# Fitting a minibinder to an acidic helical surface

How does a small protein grip a surface where acidic side chains crowd around a few greasy ones? Burying hydrocarbon is favorable, but pulling a carboxylate out of water is costly unless it finds a partner. This site on the DUF1758 domain-containing protein of *Trichonephila clavata* poses that problem. Every structure and binding outcome here is computed rather than measured.

Target sequence: MAIKLNYKKTELIRLAEEMGLEIPAEAKVIQLKNLIESSNLHRDDIDFVRELMSNIQEEKRDEIELQKLKLSQFEKELELINAKKGLADISQVFETKESSSLTNNLECLI

Starting 65-residue minibinder: SEREEILAQARIYLYEIIRRYGANGSPEARQSISRLLHAIRNAQTPEEGRAALRFAREVLRTLQQ

Computed backbone of the complex, before any changes:
């Protein structure tokens, strides 16, 4: 099998995930390369696949940070949803407006 | 830094857009993703970062239609 790509296993896994490919359990590097190279997207838009990989290599430290950044995105979208509804559910940290478990809530704030 | 924080947010939108619309989307969707990737990569100031973030949100909104 000719190896035309000098990519780490973790980068190949990430690329396959971004391409929406189903990754076999315990996939080896060769299986990942075959999966990517046989895909419709690799055949039909290889420049896009190359752009995805280039981006992955620029962020190679980012697997953990991507999860943290996805959480940050959801927090921002939740702010928009809450602003539209006129609701802010921060009372559980400081006080609850629903008056449920009032004694417990006061103890958290004190 | 402020630029880095803004671009981190823009990249979250980018990756969600790629996940939803990269392989499963039209060539037009992939072109939008490519333009967004380049906007994020080339942003060198907080203002350019905010423009990239606004573009990321617009791309997501448009593709959700």
């Amino acid at each position: 099998m000719a190896i035309k790509l000098n990519y780490k296993k973790t980068e190949l896994i990430r690329l396959a995930e971004e391409m929406g490919l189903e990754i076999p359990a315990e996939a080896k590097v060769i299986q990942l390369k075959n999966l990517i190279e046989s895909s419709n997207l690799h055949r039909d838009d290889i420049d896009f696949v190359r752009e995805l990989m280039s981006n992955i290599q620029e962020e190679k430290r980012d697997e953990i940070e991507l999860q943290k950044l996805k959480l940050s995105q959801f927090e921002k979208e939740l702010e928009l949803i809450n602003a539209k509804k006129g609701l802010a559910d921060i009372s559980q940290v400081f006080e609850t407006k629903e008056s449920s478990s009032l004694t417990n809530n006061l103890e958290c704030l004190i | 830094s402020e630029r880095e924080e803004i671009l981190a947010q823009a990249r979250i939108y980018l990756y969600e857009i790629i996940r939803r619309y990269g392989a499963n989307g039209s060539p037009e969707a992939r072109q939008s993703i490519s333009r967004l990737l380049h906007a994020i990569r080339n942003a060198q100031t907080p203002e350019e970062g905010r423009a990239a973030l606004r573009f990321a949100r617009e791309v997501l909104r448009t593709l959700q239609q």

Each candidate is made from the current lead, initially this starting design. Residues belong to the binder unless marked as the target's.

## 1. R41->L and R57->F

R41, on helix 2, forms a salt bridge with target E58, while R57, on helix 3, has no steady target contact. How do R41->L and R57->F change predicted binding? They erode it, leaving no reliable pose. Losing the bridge is a plausible cause, though either mutation could contribute.

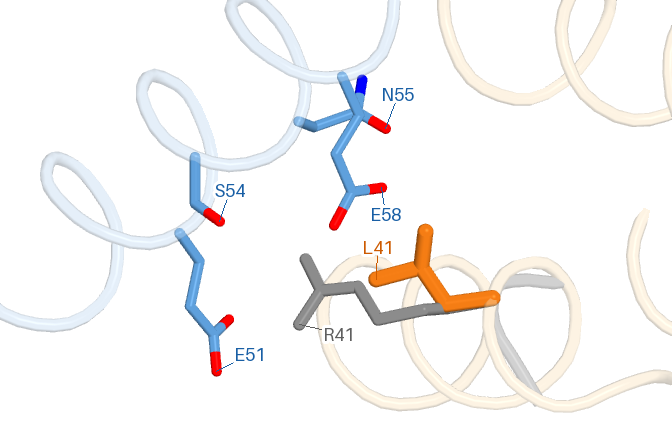
R41->L near target E51, S54, N55 and E58, with the old side chain gray, the new one orange and target residues blue. Here and below, any dashes link polar atoms that lie close in one sampled model; only those that persist from model to model count as bonds in the text.

## 2. R30->Y

R30, on helix 2, rests against target L41 and F48 and pairs with target D45. Would R30->Y be an upgrade? No, it is a predicted downgrade, with uncertain placement. Arginine offers both a hydrocarbon stem and a positive tip, and tyrosine probably cannot fill both roles.

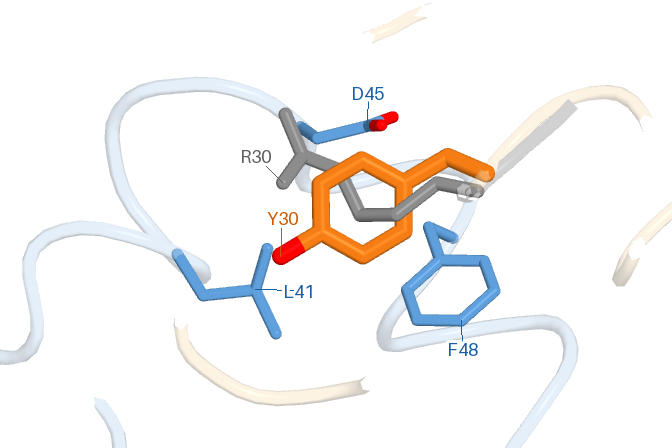
R30->Y beside target L41, D45 and F48.

## 3. R11->A

On helix 1, R11 hydrogen-bonds to target N55 and lies against target E59, forming a salt bridge. Is the R11->A candidate a stronger binder than the current lead, or a weaker one? A weaker one, as modelled, with no dependable pose. Alanine's methyl group presumably replaces none of those interactions.

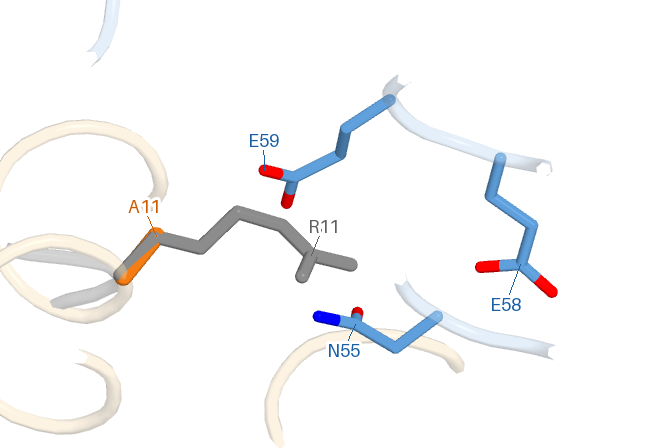
R11->A with target N55, E58 and E59.

## 4. I33->Q

I33, on helix 2, sits against target F48. With I33->Q, does the binder become less sticky? Yes, it is predicted to be less sticky, and its position is unresolved. A polar amide is likely a poorer cover for that aromatic ring.

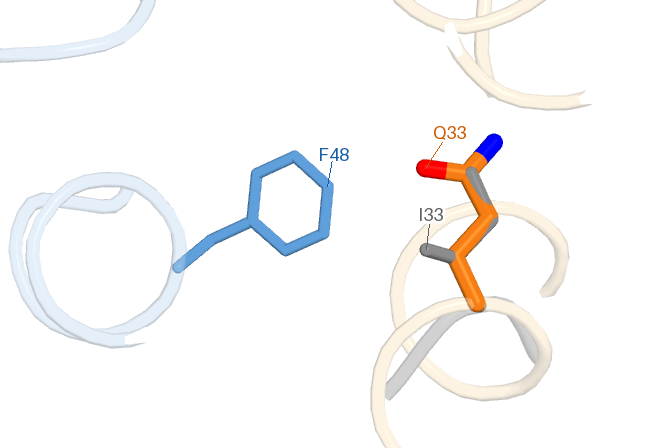
I33->Q next to target F48.

## 5. R41->V

R41->V alters only the arginine that pairs with target E58. Does binding rise? No, computed binding falls, and no clear pose emerges. Position 41 therefore matters by itself, probably because a short, neutral side chain leaves the acid without a partner.

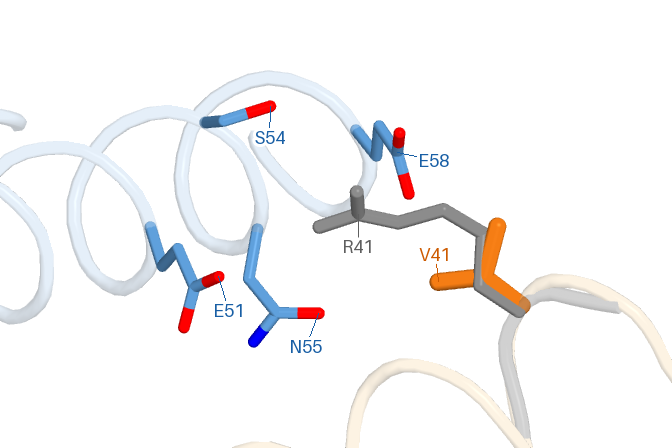
R41->V among target E51, S54, N55 and E58.

## 6. A8->S and S34->F

A8, on helix 1, has no lasting target contact, while S34, on helix 2, hydrogen-bonds to target E51. What do A8->S and S34->F do to binding? They weaken it in the prediction, and the docking is uncertain. The bulky ring may crowd the interface, but neither mutation is tested alone.

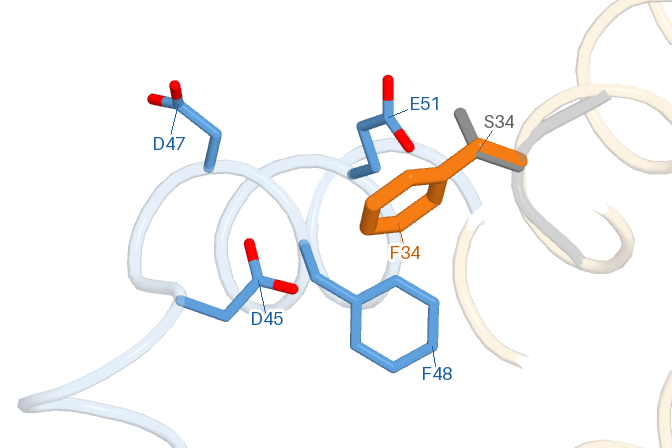
S34->F near target D45, D47, F48 and E51.

## 7. I18->N

I18, on helix 1, nestles against target E18 and L52. Suppose I18->N is swapped in: is that an upgrade? No, a modelled downgrade, without a trustworthy pose. Asparagine likely gives up nonpolar contact with the leucine and the glutamate's stem.

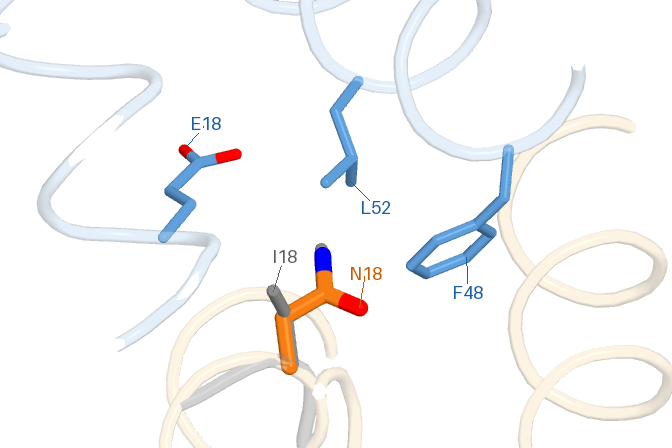
I18->N with target E18, F48 and L52.

## 8. I12->W and I18->R

On helix 1, I12 touches target K70, and I18 meets target E18 and L52. Do I12->W and I18->R make a stronger binder or a weaker one? A weaker one is predicted, with no settled placement. Position 18 may again miss its hydrophobic side chain, although the tryptophan could also be responsible.

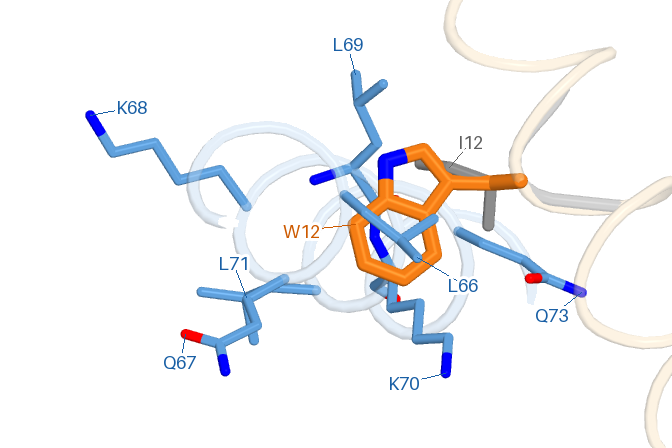
I12->W near target L66, L69, K70 and Q73.

## 9. A23->I

A23, in a loop, tucks against target M19. Does A23->I make the binder less sticky? Yes, less sticky by prediction, and the pose is doubtful. There may be too little room here for a branched side chain.

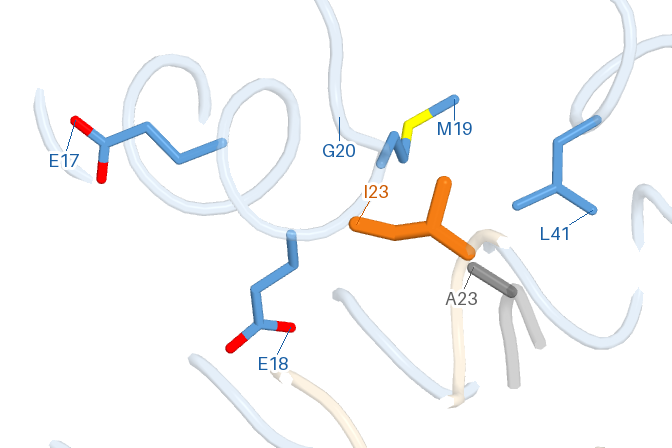
A23->I beside target E18, M19, G20 and L41.

## 10. E16->N and L37->M

E16, on helix 1, makes no steady target contact, while L37, on helix 2, touches target E51 and N55. Does binding rise after E16->N and L37->M? Yes, predicted binding rises sharply, and this candidate becomes the current lead.

M37 keeps both contacts and adds target L52, while N16 has no steady partner. The pose shifts: R11 loses its salt bridge to target E59, Y15 loses its contacts with that residue, and E4 nears the like-charged target E65. Flexible methionine may fit better than leucine, but the gain belongs to the pair.

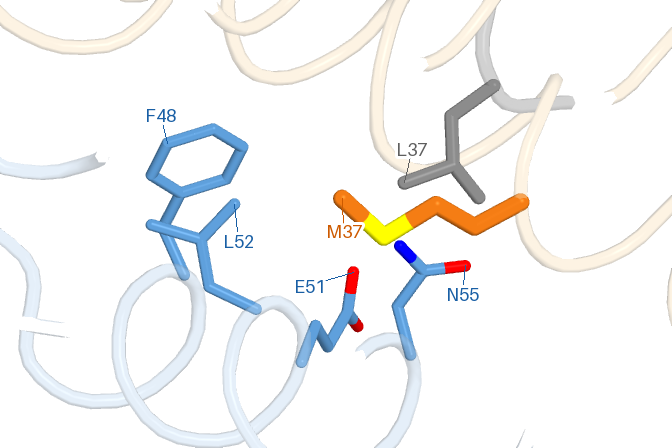
L37->M with target F48, E51, L52 and N55.

## 11. I12->E and R30->N

I12 now lacks a steady partner, while R30 lies across target L41, D45 and F48, pairing with the aspartate. How do I12->E and R30->N change binding? They severely erode it in the model, leaving the placement unclear. Losing R30's reach and charge would fit candidate 2, though the added acid may also hurt.

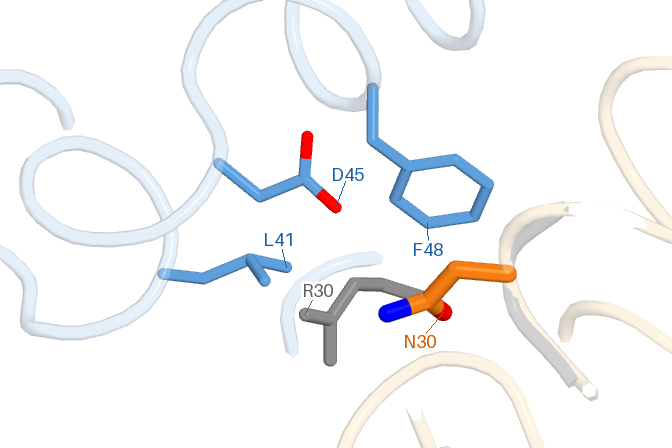
R30->N near target L41, D45 and F48.

## 12. S34->I

S34 still hydrogen-bonds to target E51. Would S34->I be an upgrade? Yes, a predicted upgrade, and it is carried forward. I34 presses against target F48 and E51. R41 gains a salt bridge to target E51, while R11 loses one to target E58. Extending the hydrophobic patch seems worth more than serine's hydrogen bond, perhaps because the acid finds another partner.

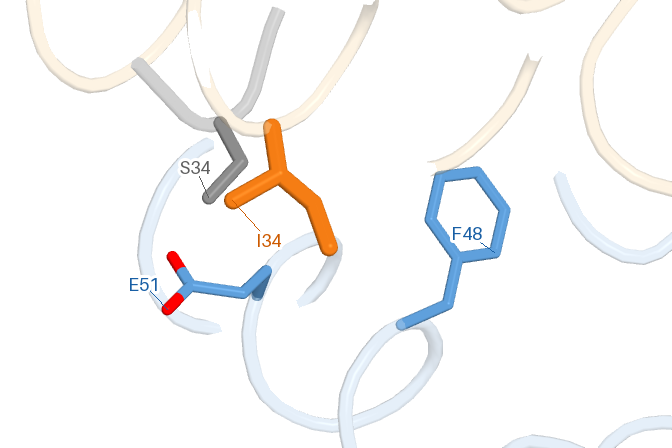
S34->I beside target F48 and E51.

## 13. S1->M and L14->Y

S1, at the chain's start, grazes target L69, and L14, on helix 1, grazes target N55. Is the candidate with S1->M and L14->Y stronger or weaker than the current lead? Much weaker, as computed.

M1 holds no steady contact, and Y14 only brushes target E18, L52 and N55. Y15 and I18 gain contacts, but R11 loses its hold on target N55, E59 and D62, which may outweigh those gains.

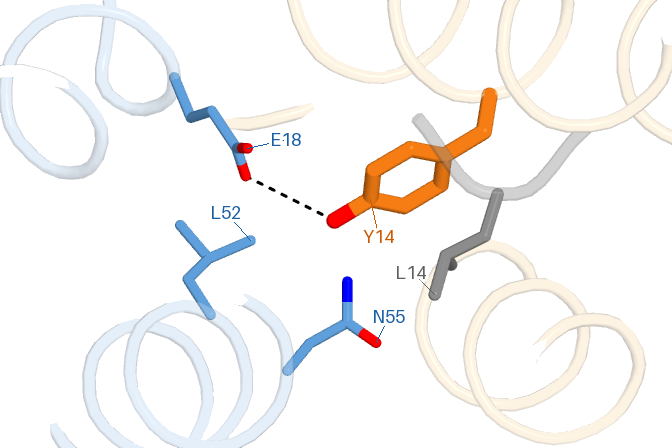
L14->Y with target E18, L52 and N55.

## 14. Y15->R

Y15, on helix 1, now only skims target R14. With Y15->R, does the binder become less sticky? No, it is predicted to be stickier, and it becomes the current lead. R15 forms a salt bridge with target E59, and E4 settles against target L69. These gains apparently outweigh repulsion from the nearby target R14.

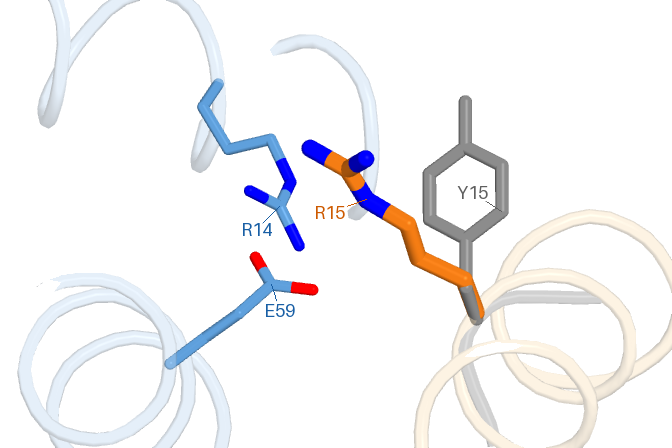
Y15->R near target R14 and E59.

## 15. R30->Y and I34->W

R30 contacts target L41, D45 and F48, and I34 contacts target F48 and E51. Does binding rise after R30->Y and I34->W? No, modelled binding falls steeply, with no convincing pose. R30->Y is already unfavorable alone, and tryptophan may add crowding.

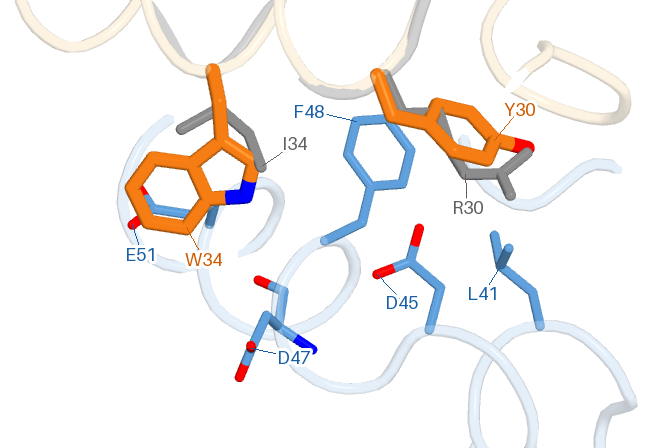
R30->Y and I34->W among target L41, D45, F48 and E51.

## 16. E4->Q

E4, on helix 1, leans on target L69. How does E4->Q change binding? It leaves predicted binding about as is, and the current lead keeps E4. Q4 lightly touches target E65, L66 and L69, and the tie suggests that charge matters little here.

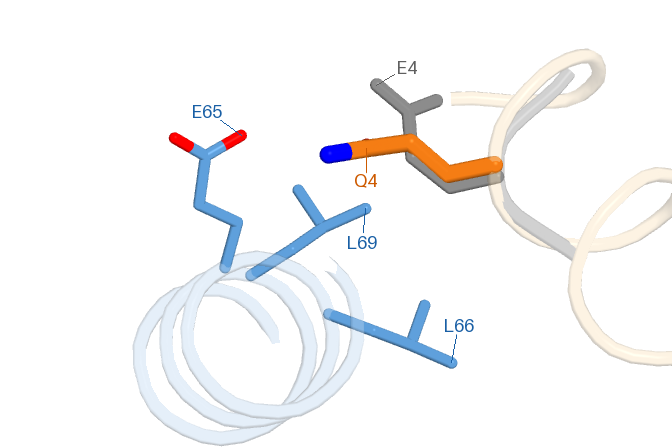
E4->Q beside target E65, L66 and L69.

## 17. R41->M

R41 now forms salt bridges with both target E51 and E58. Would swapping in R41->M be an upgrade? No, a large predicted downgrade, and the binder cannot be placed reliably. Methionine is long and flexible but neutral, so charge is probably what this position needs.

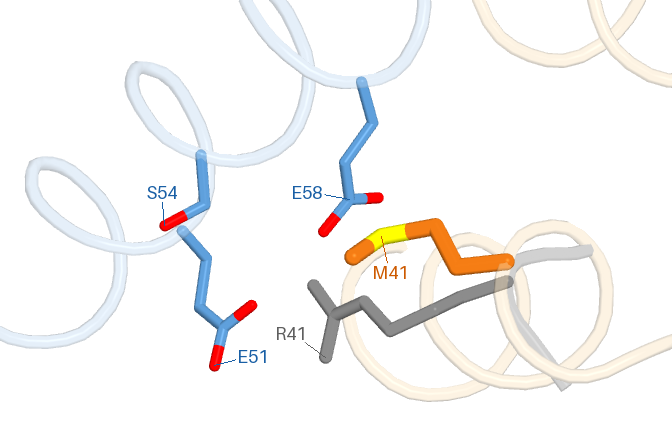
R41->M with target E51, S54 and E58.

## 18. A23->L

The loop's A23 still touches target M19. Does A23->L give a stronger binder or a weaker one? A weaker one, by prediction. L23 meets target G20 instead. As with isoleucine, the larger side chain seems unable to sit where alanine does.

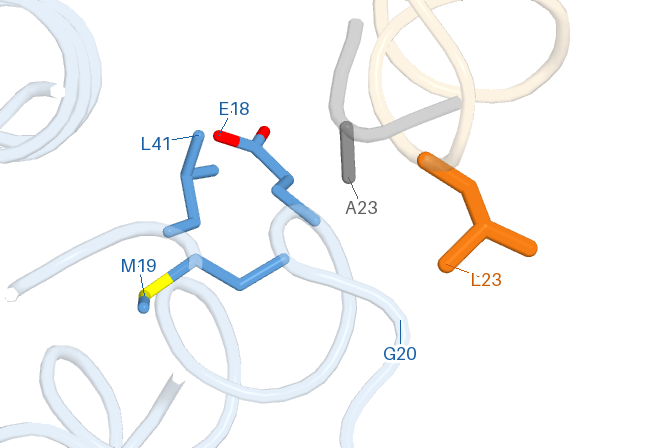
A23->L near target E18, M19, G20 and L41.

## 19. R11->Q

R11 hydrogen-bonds to target N55, lies along target E59 and pairs with target D62. With R11->Q, is the binder less sticky? Yes, it is expected to be. Q11 keeps only the contact with target E59, while E4 and H38 lose their packing against target L69 and E51, respectively. Polarity alone apparently cannot replace arginine's length and charge.

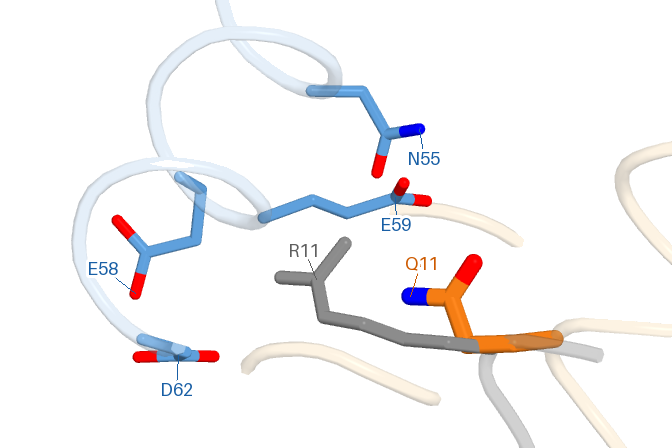
R11->Q among target N55, E58, E59 and D62.

## What does this target want?

The best design is candidate 14, which carries Y15->R, E16->N, S34->I and L37->M and is predicted to bind far better than the start.

Its sequence: SEREEILAQARIYLRNIIRRYGANGSPEARQSIIRLMHAIRNAQTPEEGRAALRFAREVLRTLQQ

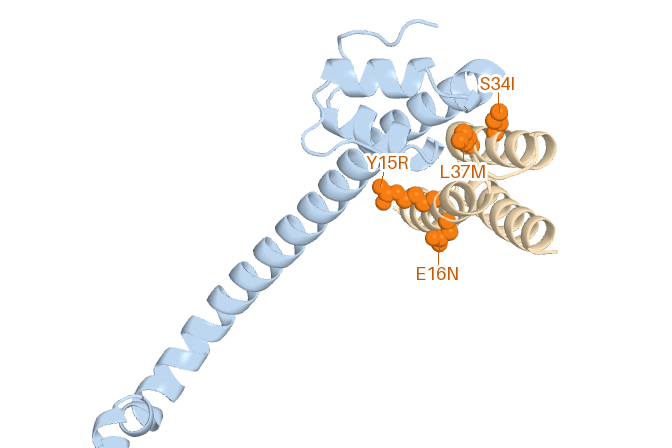
The whole final complex, with the target pale blue, the binder pale orange and side chains that differ from the start as orange spheres.

The predictions favor arginines facing the acids: R11 for target D62, R15 for target E59, R30 for target D45, and R41 for target E51 and E58. Hydrogen bonds from R11 to target N55 and from H38 to target E51 accompany them.

They also favor medium-sized nonpolar side chains over the greasy patch, with I33 and I34 on target F48, and I18 and M37 on target L52, although M37 is never separated from N16. Beside target M19, position 23 does best as a small alanine.

The predictions argue against neutral replacements at 11, 30 or 41, polar amides at 18 or 33, and bulk at 23. Large aromatics at 14 or 34 also look unpromising, though that evidence comes only from paired mutations.